Interviewer: The target is a DUF1573 domain-containing protein from Bacteroidota.

Its sequence: MKKFIITAFIAVSGMIAQAQTTPEVENKKQADIAFDKETHDFGAIPQNIPATYTFTFKNSGKEPLIVTNAVASCGCTTPEWTKEPIMPGKKGFIKATYNAASLGVFNKAVTVMSNGKKGTLTLYIKGDVKAPGEIQPGSKTVN

The starting minibinder: SFREQLRERMRAIARIMAVLAELYPGPRGKRDFRELMQLYQRLMMAQGNRREALRILRQIRRTIRRMISQ

Computed backbone of the complex, before any changes:
Amino acid sequence: MKKFIITAFIAVSGMIAQAQTTPEVENKKQADIAFDKETHDFGAIPQNIPATYTFTFKNSGKEPLIVTNAVASCGCTTPEWTKEPIMPGKKGFIKATYNAASLGVFNKAVTVMSNGKKGTLTLYIKGDVKAPGEIQPGSKTVN
Amino acid sequence: SFREQLRERMRAIARIMAVLAELYPGPRGKRDFRELMQLYQRLMMAQGNRREALRILRQIRRTIRRMISQ
Repeated sequence: MKKFIITAFIAVSGMIAQAQTTPEVENKKQADIAFDKETHDFGAIPQNIPATYTFTFKNSGKEPLIVTNAVASCGCTTPEWTKEPIMPGKKGFIKATYNAASLGVFNKAVTVMSNGKKGTLTLYIKGDVKAPGEIQPGSKTVN
Repeated sequence: SFREQLRERMRAIARIMAVLAELYPGPRGKRDFRELMQLYQRLMMAQGNRREALRILRQIRRTIRRMISQ
């Protein structure tokens, strides 16, 4: 009987710890990030109530996907993202929260940076911030 | 070239990090993994700086060895 358990353990630990032992890395062996949608429209939203949308993506590549940064176009938007590596075929998220402090129409960008083939891509959140009372629950009139 | 070698190393490091996340899921492993993630992010930003990239690679190697030598 072959005893590969100890060999597999040492090979995994040693080879993994010594990244230089990977004999080949081809350009086609890459992580790739695929979003279901890249723009979200909140529509009409009330002033001063933060609005959050979660962009879901899948790692459509063959290597672990790492999102290294997500940067909003303004301080009014706060991004959050999956910090762990996203394995091939698994999903991750980019969450964007808009503070809704300023009235009116908005269109804000979140730039996503990763080790994926695309490198950098842009997500958008948009909507229209309405004064309190302009947005009716149901059909009632504001005071 | 150095840039190409660095990109190959970064791909290999990403594979190693994915395995380490599975092998060491406990609180200690998660703490060390967060350190690796921070180092990896810094390495991506340092790709134009050979000296800084090599320093970060040494830190990554040291952290990985600490995780597996428990």

Designer: Every structure and outcome here is a computed prediction, untested by experiment.

Interviewer: What do the binder mutations E8Y and I68Y do together?

Designer: Predicted affinity is about the same, so the starting design remains the incumbent. Neither original residue has a steady partner. In a shifted pose, Y8 in helix 1 meets target P23, and Y68 in helix 3 meets target K3 and I6, to no evident benefit.

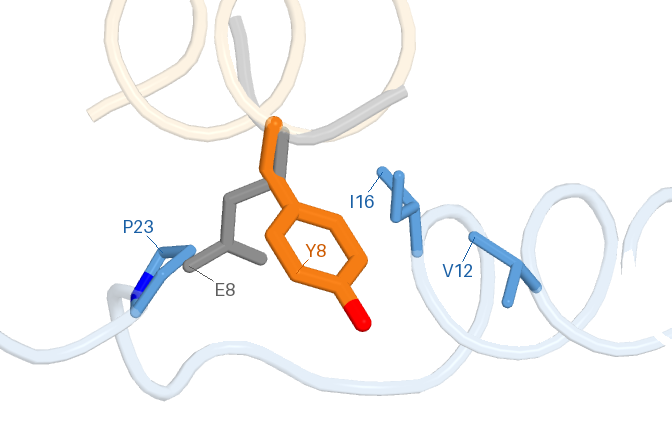
E8Y near target V12, I16 and P23, with the old binder overlaid on the new pose, the old side chain gray, the new orange and target residues blue. Throughout, dashed lines are the polar contacts of just the one model drawn; the text goes by what most predictions agree on, which may be fewer bonds.

Interviewer: What about M37I, in helix 2?

Designer: The modelled interaction gets much stronger, and this variant becomes the incumbent. Methionine rests against target I66, whereas isoleucine only grazes target I66, T68 and K83. The pose shifts, and binder Y40 gains a hydrogen bond to target N115. The shorter, branched side chain may let the helix settle better.

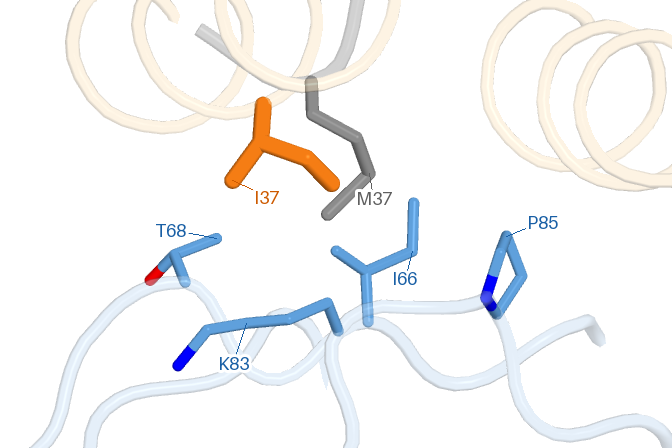
M37I with target I66, T68, K83 and P85.

Interviewer: And Q5E, in helix 1?

Designer: It is predicted to be tolerated, and the incumbent stays. Glutamine has no stable contact, while glutamate brushes target I16. The binder shifts, and its R11 hydrogen-bonds to the backbone of target K29.

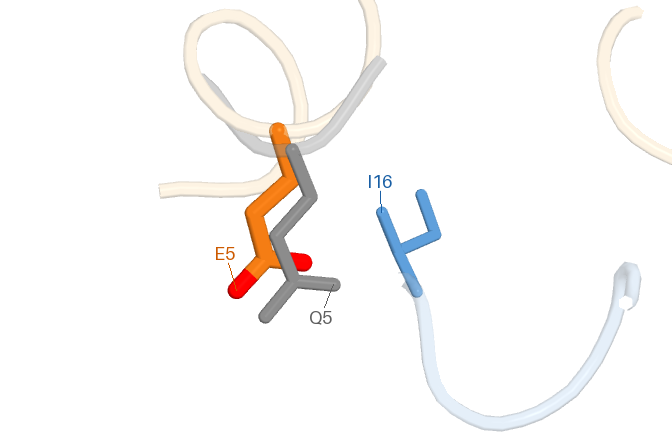
Q5E beside target I16, with the old binder overlaid on the new pose.

Interviewer: How does Q41H fare in helix 2?

Designer: Predicted affinity is higher, so it is kept. Glutamine simply lies against target T68; histidine hydrogen-bonds to it and also reaches target N69 and M113. As the pose adjusts, binder Y40 and M44 meet target T68 and binder I37 meets target K83, though Y40 loses its hydrogen bond. A ring may cover this strand surface better.

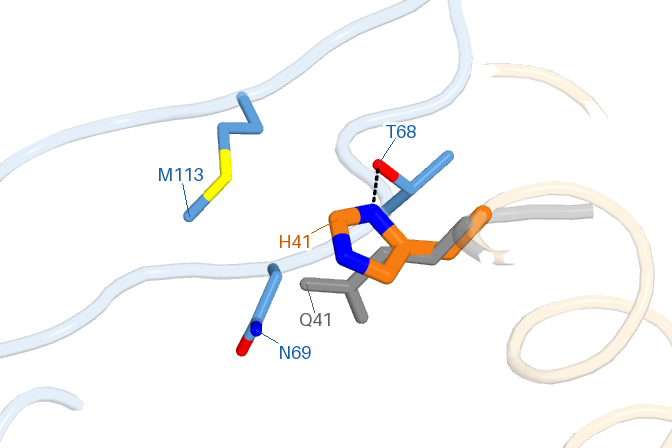
Q41H with target T68, N69 and M113.

Interviewer: What happens with R11N and R15G, in helix 1?

Designer: The modelled interface deteriorates sharply, and both are dropped. N11 keeps the bond to target K29's backbone and adds contact with target E63. G15 loses arginine's salt bridge to target E63 and most contact with target P64. Glycine may also loosen the helix, but the mutations' effects cannot be separated.

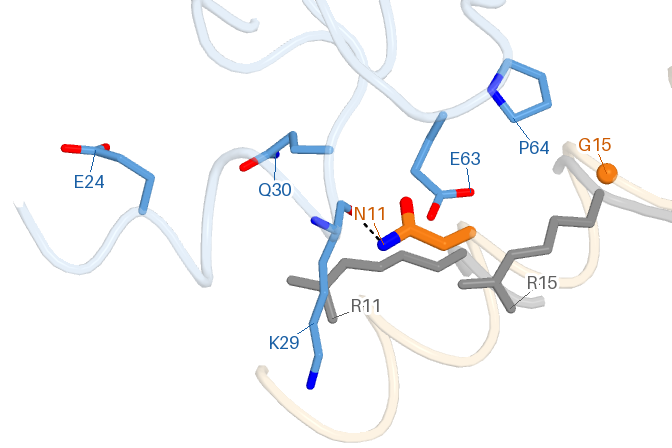
R11N and R15G with target K29, E63 and P64.

Interviewer: And F2W, early in helix 1?

Designer: Predicted affinity hardly moves, so the incumbent stands. Neither ring steadily touches the target, although binder I68 picks up target I10.

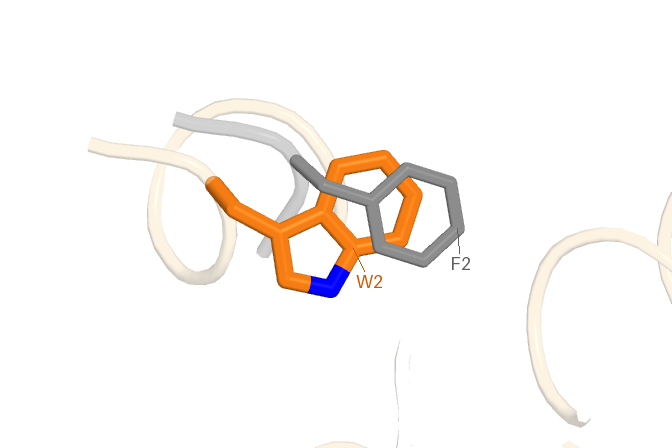
F2W, with no target residue close enough to draw.

Interviewer: What about F33M in helix 2 with T63V in helix 3?

Designer: The modelled interface improves greatly, and both carry forward. Phenylalanine contacts target P85, while methionine spans target E84 and P85. Binder I37 and Y40 gain target I66, and binder R9 gains target I16, though binder A21 eases off target P85. Position 63 has no steady contact either way. Flexible methionine may fit the target loop better, or valine may stabilize the binder; neither earns sole credit.

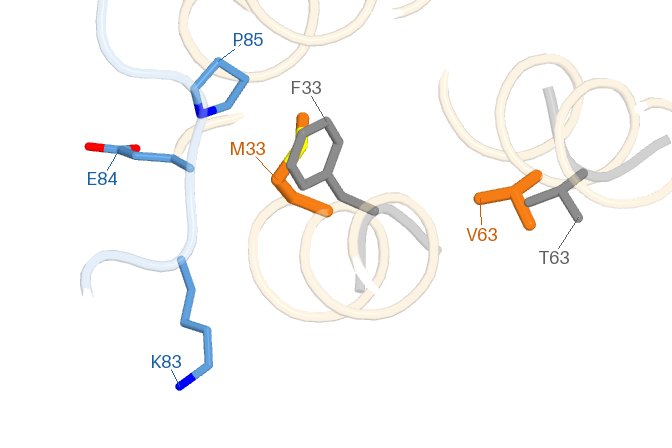
F33M and T63V, with target K83, E84 and P85.

Interviewer: What does V19I do in helix 1?

Designer: The modelled interaction is essentially unchanged, and valine stays. Isoleucine gives up valine's contact with target I5, and binder R9 leaves target I16, suggesting that both contacts are dispensable.

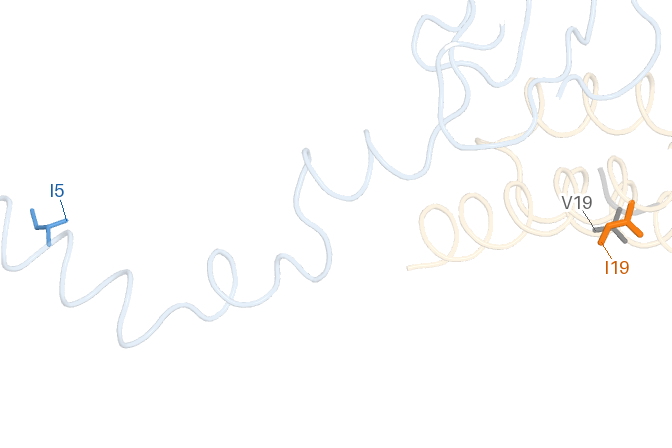
V19I beside target I5.

Interviewer: And I64R, in helix 3?

Designer: This variant is far less likely to bind, by the model, and is set aside. Isoleucine sits against target F9; arginine meets target I10 instead. The pose moves, separating binder R15, A18 and I37 from target P64, P85 and T68, respectively. A charge probably suits this hydrophobic patch poorly.

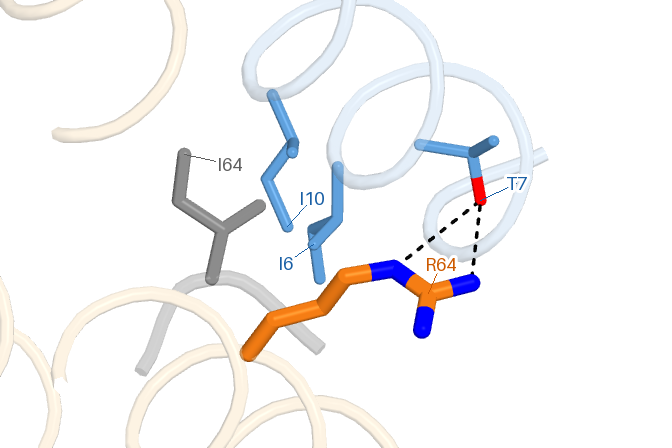
I64R near target I6, T7 and I10, with the old binder overlaid on the new pose.

Interviewer: How does Q5E fare on the present incumbent?

Designer: Predicted affinity again stays level, so it is not adopted. Glutamine only skims target Q20, and glutamate has no lasting partner, leaving little to lose.

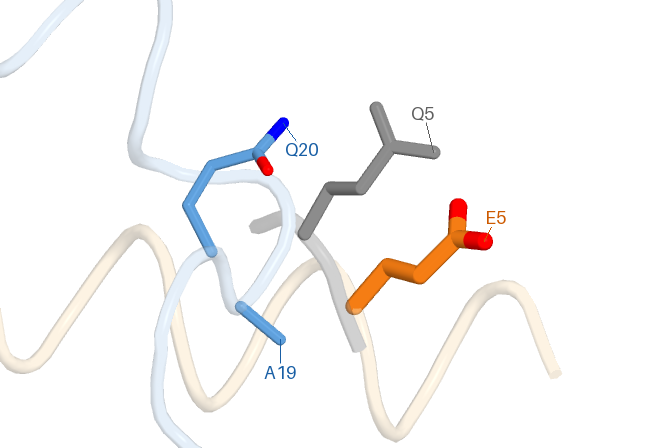
Q5E with target A19 and Q20.

Interviewer: What about R7K, in helix 1?

Designer: It is predicted to be tolerated, without displacing the incumbent. Lysine keeps the charge but loses arginine's packing and salt bridge with target E26. That bridge may contribute little, as is common when water competes for the charges.

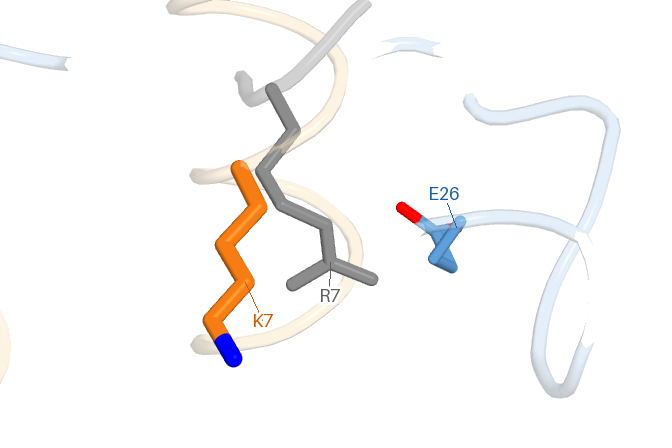
R7K beside target E26.

Interviewer: And M17Y in helix 1, with Q70W at the binder's tail?

Designer: The modelled interaction gets weaker, so neither is kept. Tyrosine retains methionine's contact with target I66, and position 70 stays unengaged. Binder A18, I37 and M44 lose target P85, T68 and N115, respectively, while binder A21 gains target P85 and binder I37 gains target E84. The bulky ring may disturb its neighbours, though its effect is not isolated.

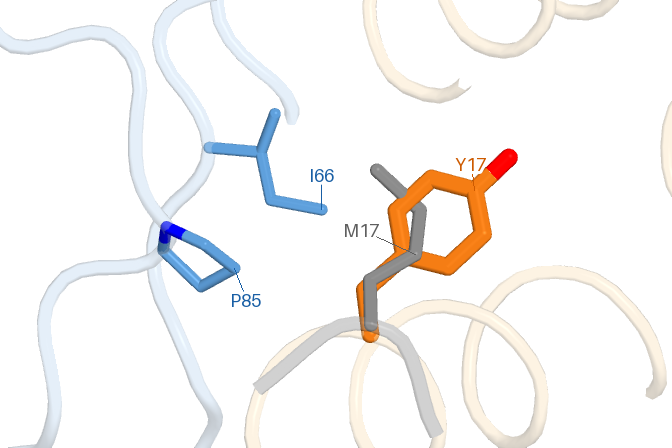
M17Y with target I66 and P85.

Interviewer: What comes of V19T with I37Y?

Designer: Predicted affinity is much lower, and the incumbent holds. T19 loses target I5. Y37 keeps target K83 but trades target I66 and T68 for E84 and P85, while binder M33 loses target P85 and binder R34 loses target K83. Since V19I sheds the same contact as V19T harmlessly, an oversized tyrosine is the likelier cause.

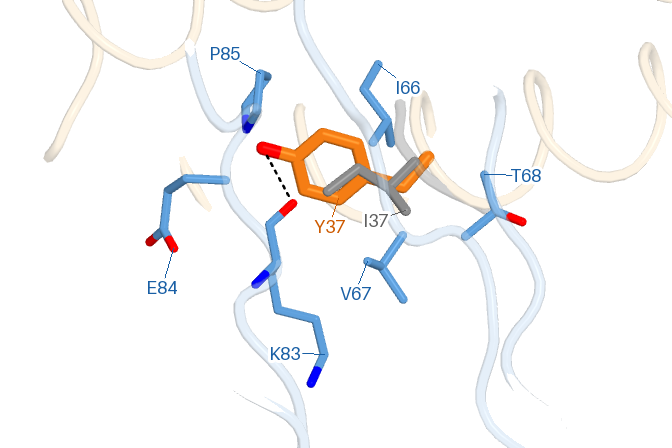
I37Y with target I66, T68, K83, E84 and P85.

Interviewer: How about R61M, in helix 3?

Designer: The modelled interface is about as good, so arginine stays. Its glancing contacts with target S13 and I16 give way to methionine lying against target F9 and V12. The contacts don't explain why this hydrophobic match brings no gain.

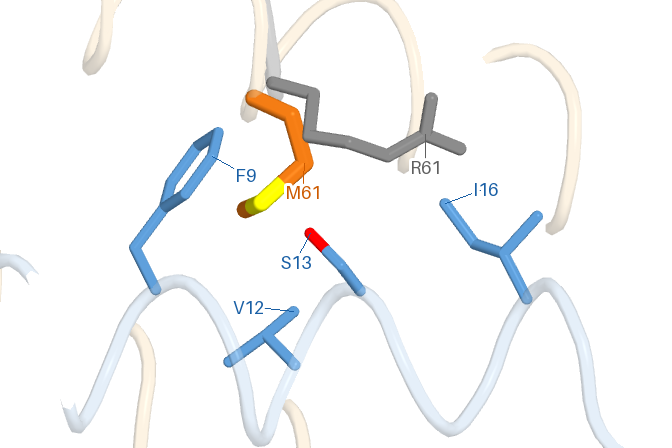
R61M with target F9, V12, S13 and I16.

Interviewer: And I16E, in helix 1?

Designer: The variant is about as likely to bind, by the model, and is not retained. Glutamate loses isoleucine's contact with target V12, which appears to matter little.

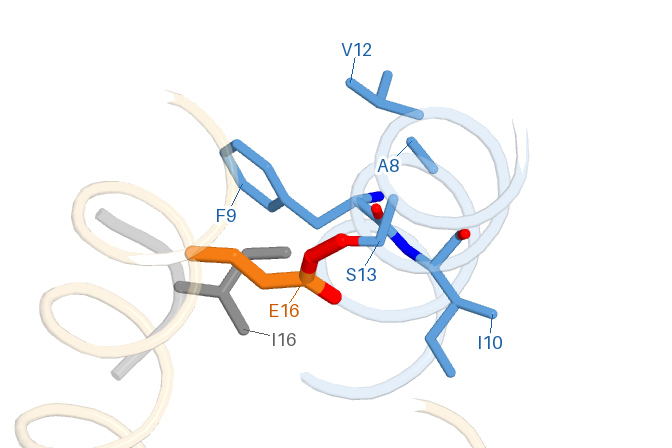
I16E with target F9, V12 and S13.

Interviewer: What do R15W and H41F do together?

Designer: The pair is predicted to be tolerated, leaving the incumbent in place. W15 loses the salt bridge but covers target E63, P64 and M87, while binder R11 takes over bridging to target E63. F41 loses the hydrogen bond but touches target T68, N69 and M113. Aromatic packing may substitute for polar bonds, although opposing effects could be cancelling.

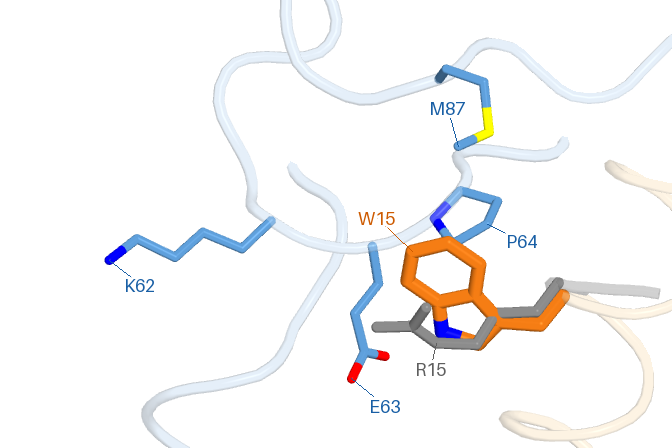
R15W with target K62, E63, P64 and M87.

Interviewer: What about I37V?

Designer: Predicted affinity is lower, so isoleucine stays. It reaches target I66, T68 and K83, whereas valine keeps only I66. A new salt bridge from binder K30 to target E84 does not compensate. Branching alone seems insufficient without isoleucine's extra carbon.

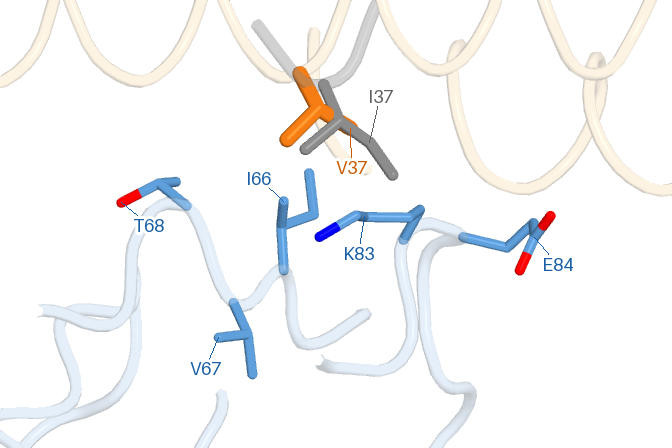
I37V with target I66, T68 and K83.

Interviewer: And M33L with Y40W, both in helix 2?

Designer: Together they are predicted to be very damaging, and are discarded. L33 keeps target E84 but loses P85. W40 retains tyrosine's partners, target I66, T68 and N115, yet binder M17 loses target I66, binder I37 loses target K83, and binder H41 loses its hydrogen bond. Tryptophan's bulk, leucine's shorter reach or both may be responsible.

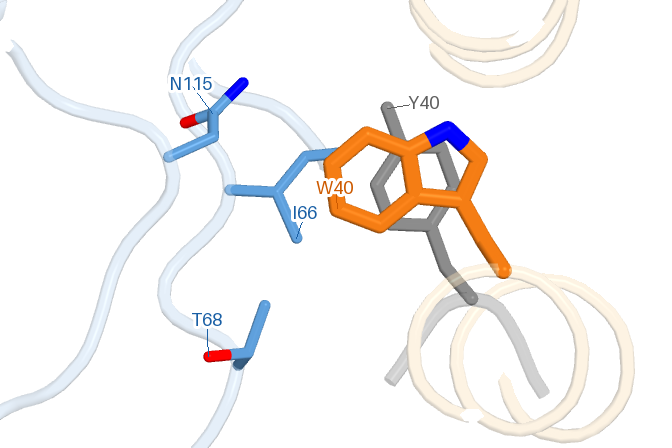
Y40W with target I66, T68 and N115.

Interviewer: What does A21V do in helix 1?

Designer: The modelled interaction gets much weaker, so alanine remains. It lightly touches target E84 and P85, whereas valine presses against them. Binder R9, A18 and R34 lose target I16, P85 and K83, respectively, and binder E8 nears the like-charged target E26. Despite new contacts with target I6 and I10, the added bulk seems to wedge the surfaces out of register.

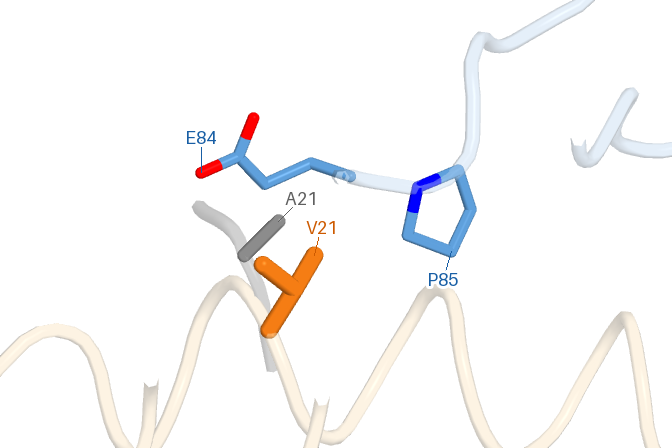
A21V with target E84 and P85.

Interviewer: Which design comes out best overall?

Designer: The incumbent carrying F33M, M37I, Q41H and T63V, whose predicted affinity is far higher than the starting design's. Its interface is modelled with confidence.

Its sequence: SFREQLRERMRAIARIMAVLAELYPGPRGKRDMRELIQLYHRLMMAQGNRREALRILRQIRRVIRRMISQ

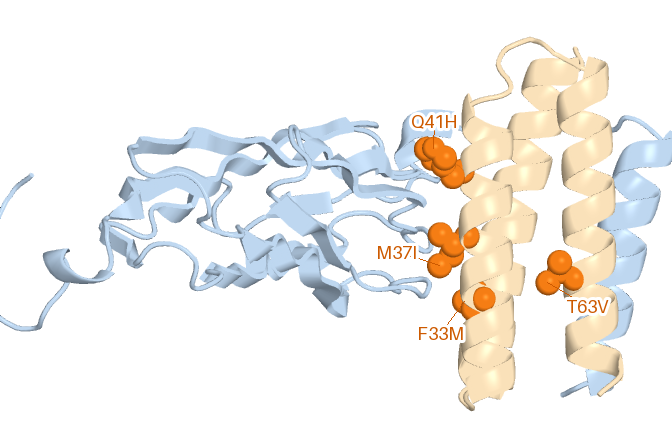
The final complex, with the target pale blue, the binder pale orange and the mutated side chains as orange spheres.

Interviewer: So what does this target want from a binder?

Designer: The predictions favor a close fit of binder helix 2 against target I66, T68, N115 and the K83 to P85 loop. On the binder, that means isoleucine at 37 and a ring such as histidine at 41, probably with flexible methionine at 33 and tyrosine at 40. They also favor a small residue at 21, a hydrophobic one at 64 facing target F9 and, less certainly, methionine at 17 and a large side chain at 15 covering target E63 and P64.

They disfavor valine at binder 21 or 37 and arginine at 64. Paired mutations also caution against glycine at 15 and larger aromatics at 17, 37 or 40. Gaining or losing contacts at binder 5, 7, 16 or 61 makes little predicted difference.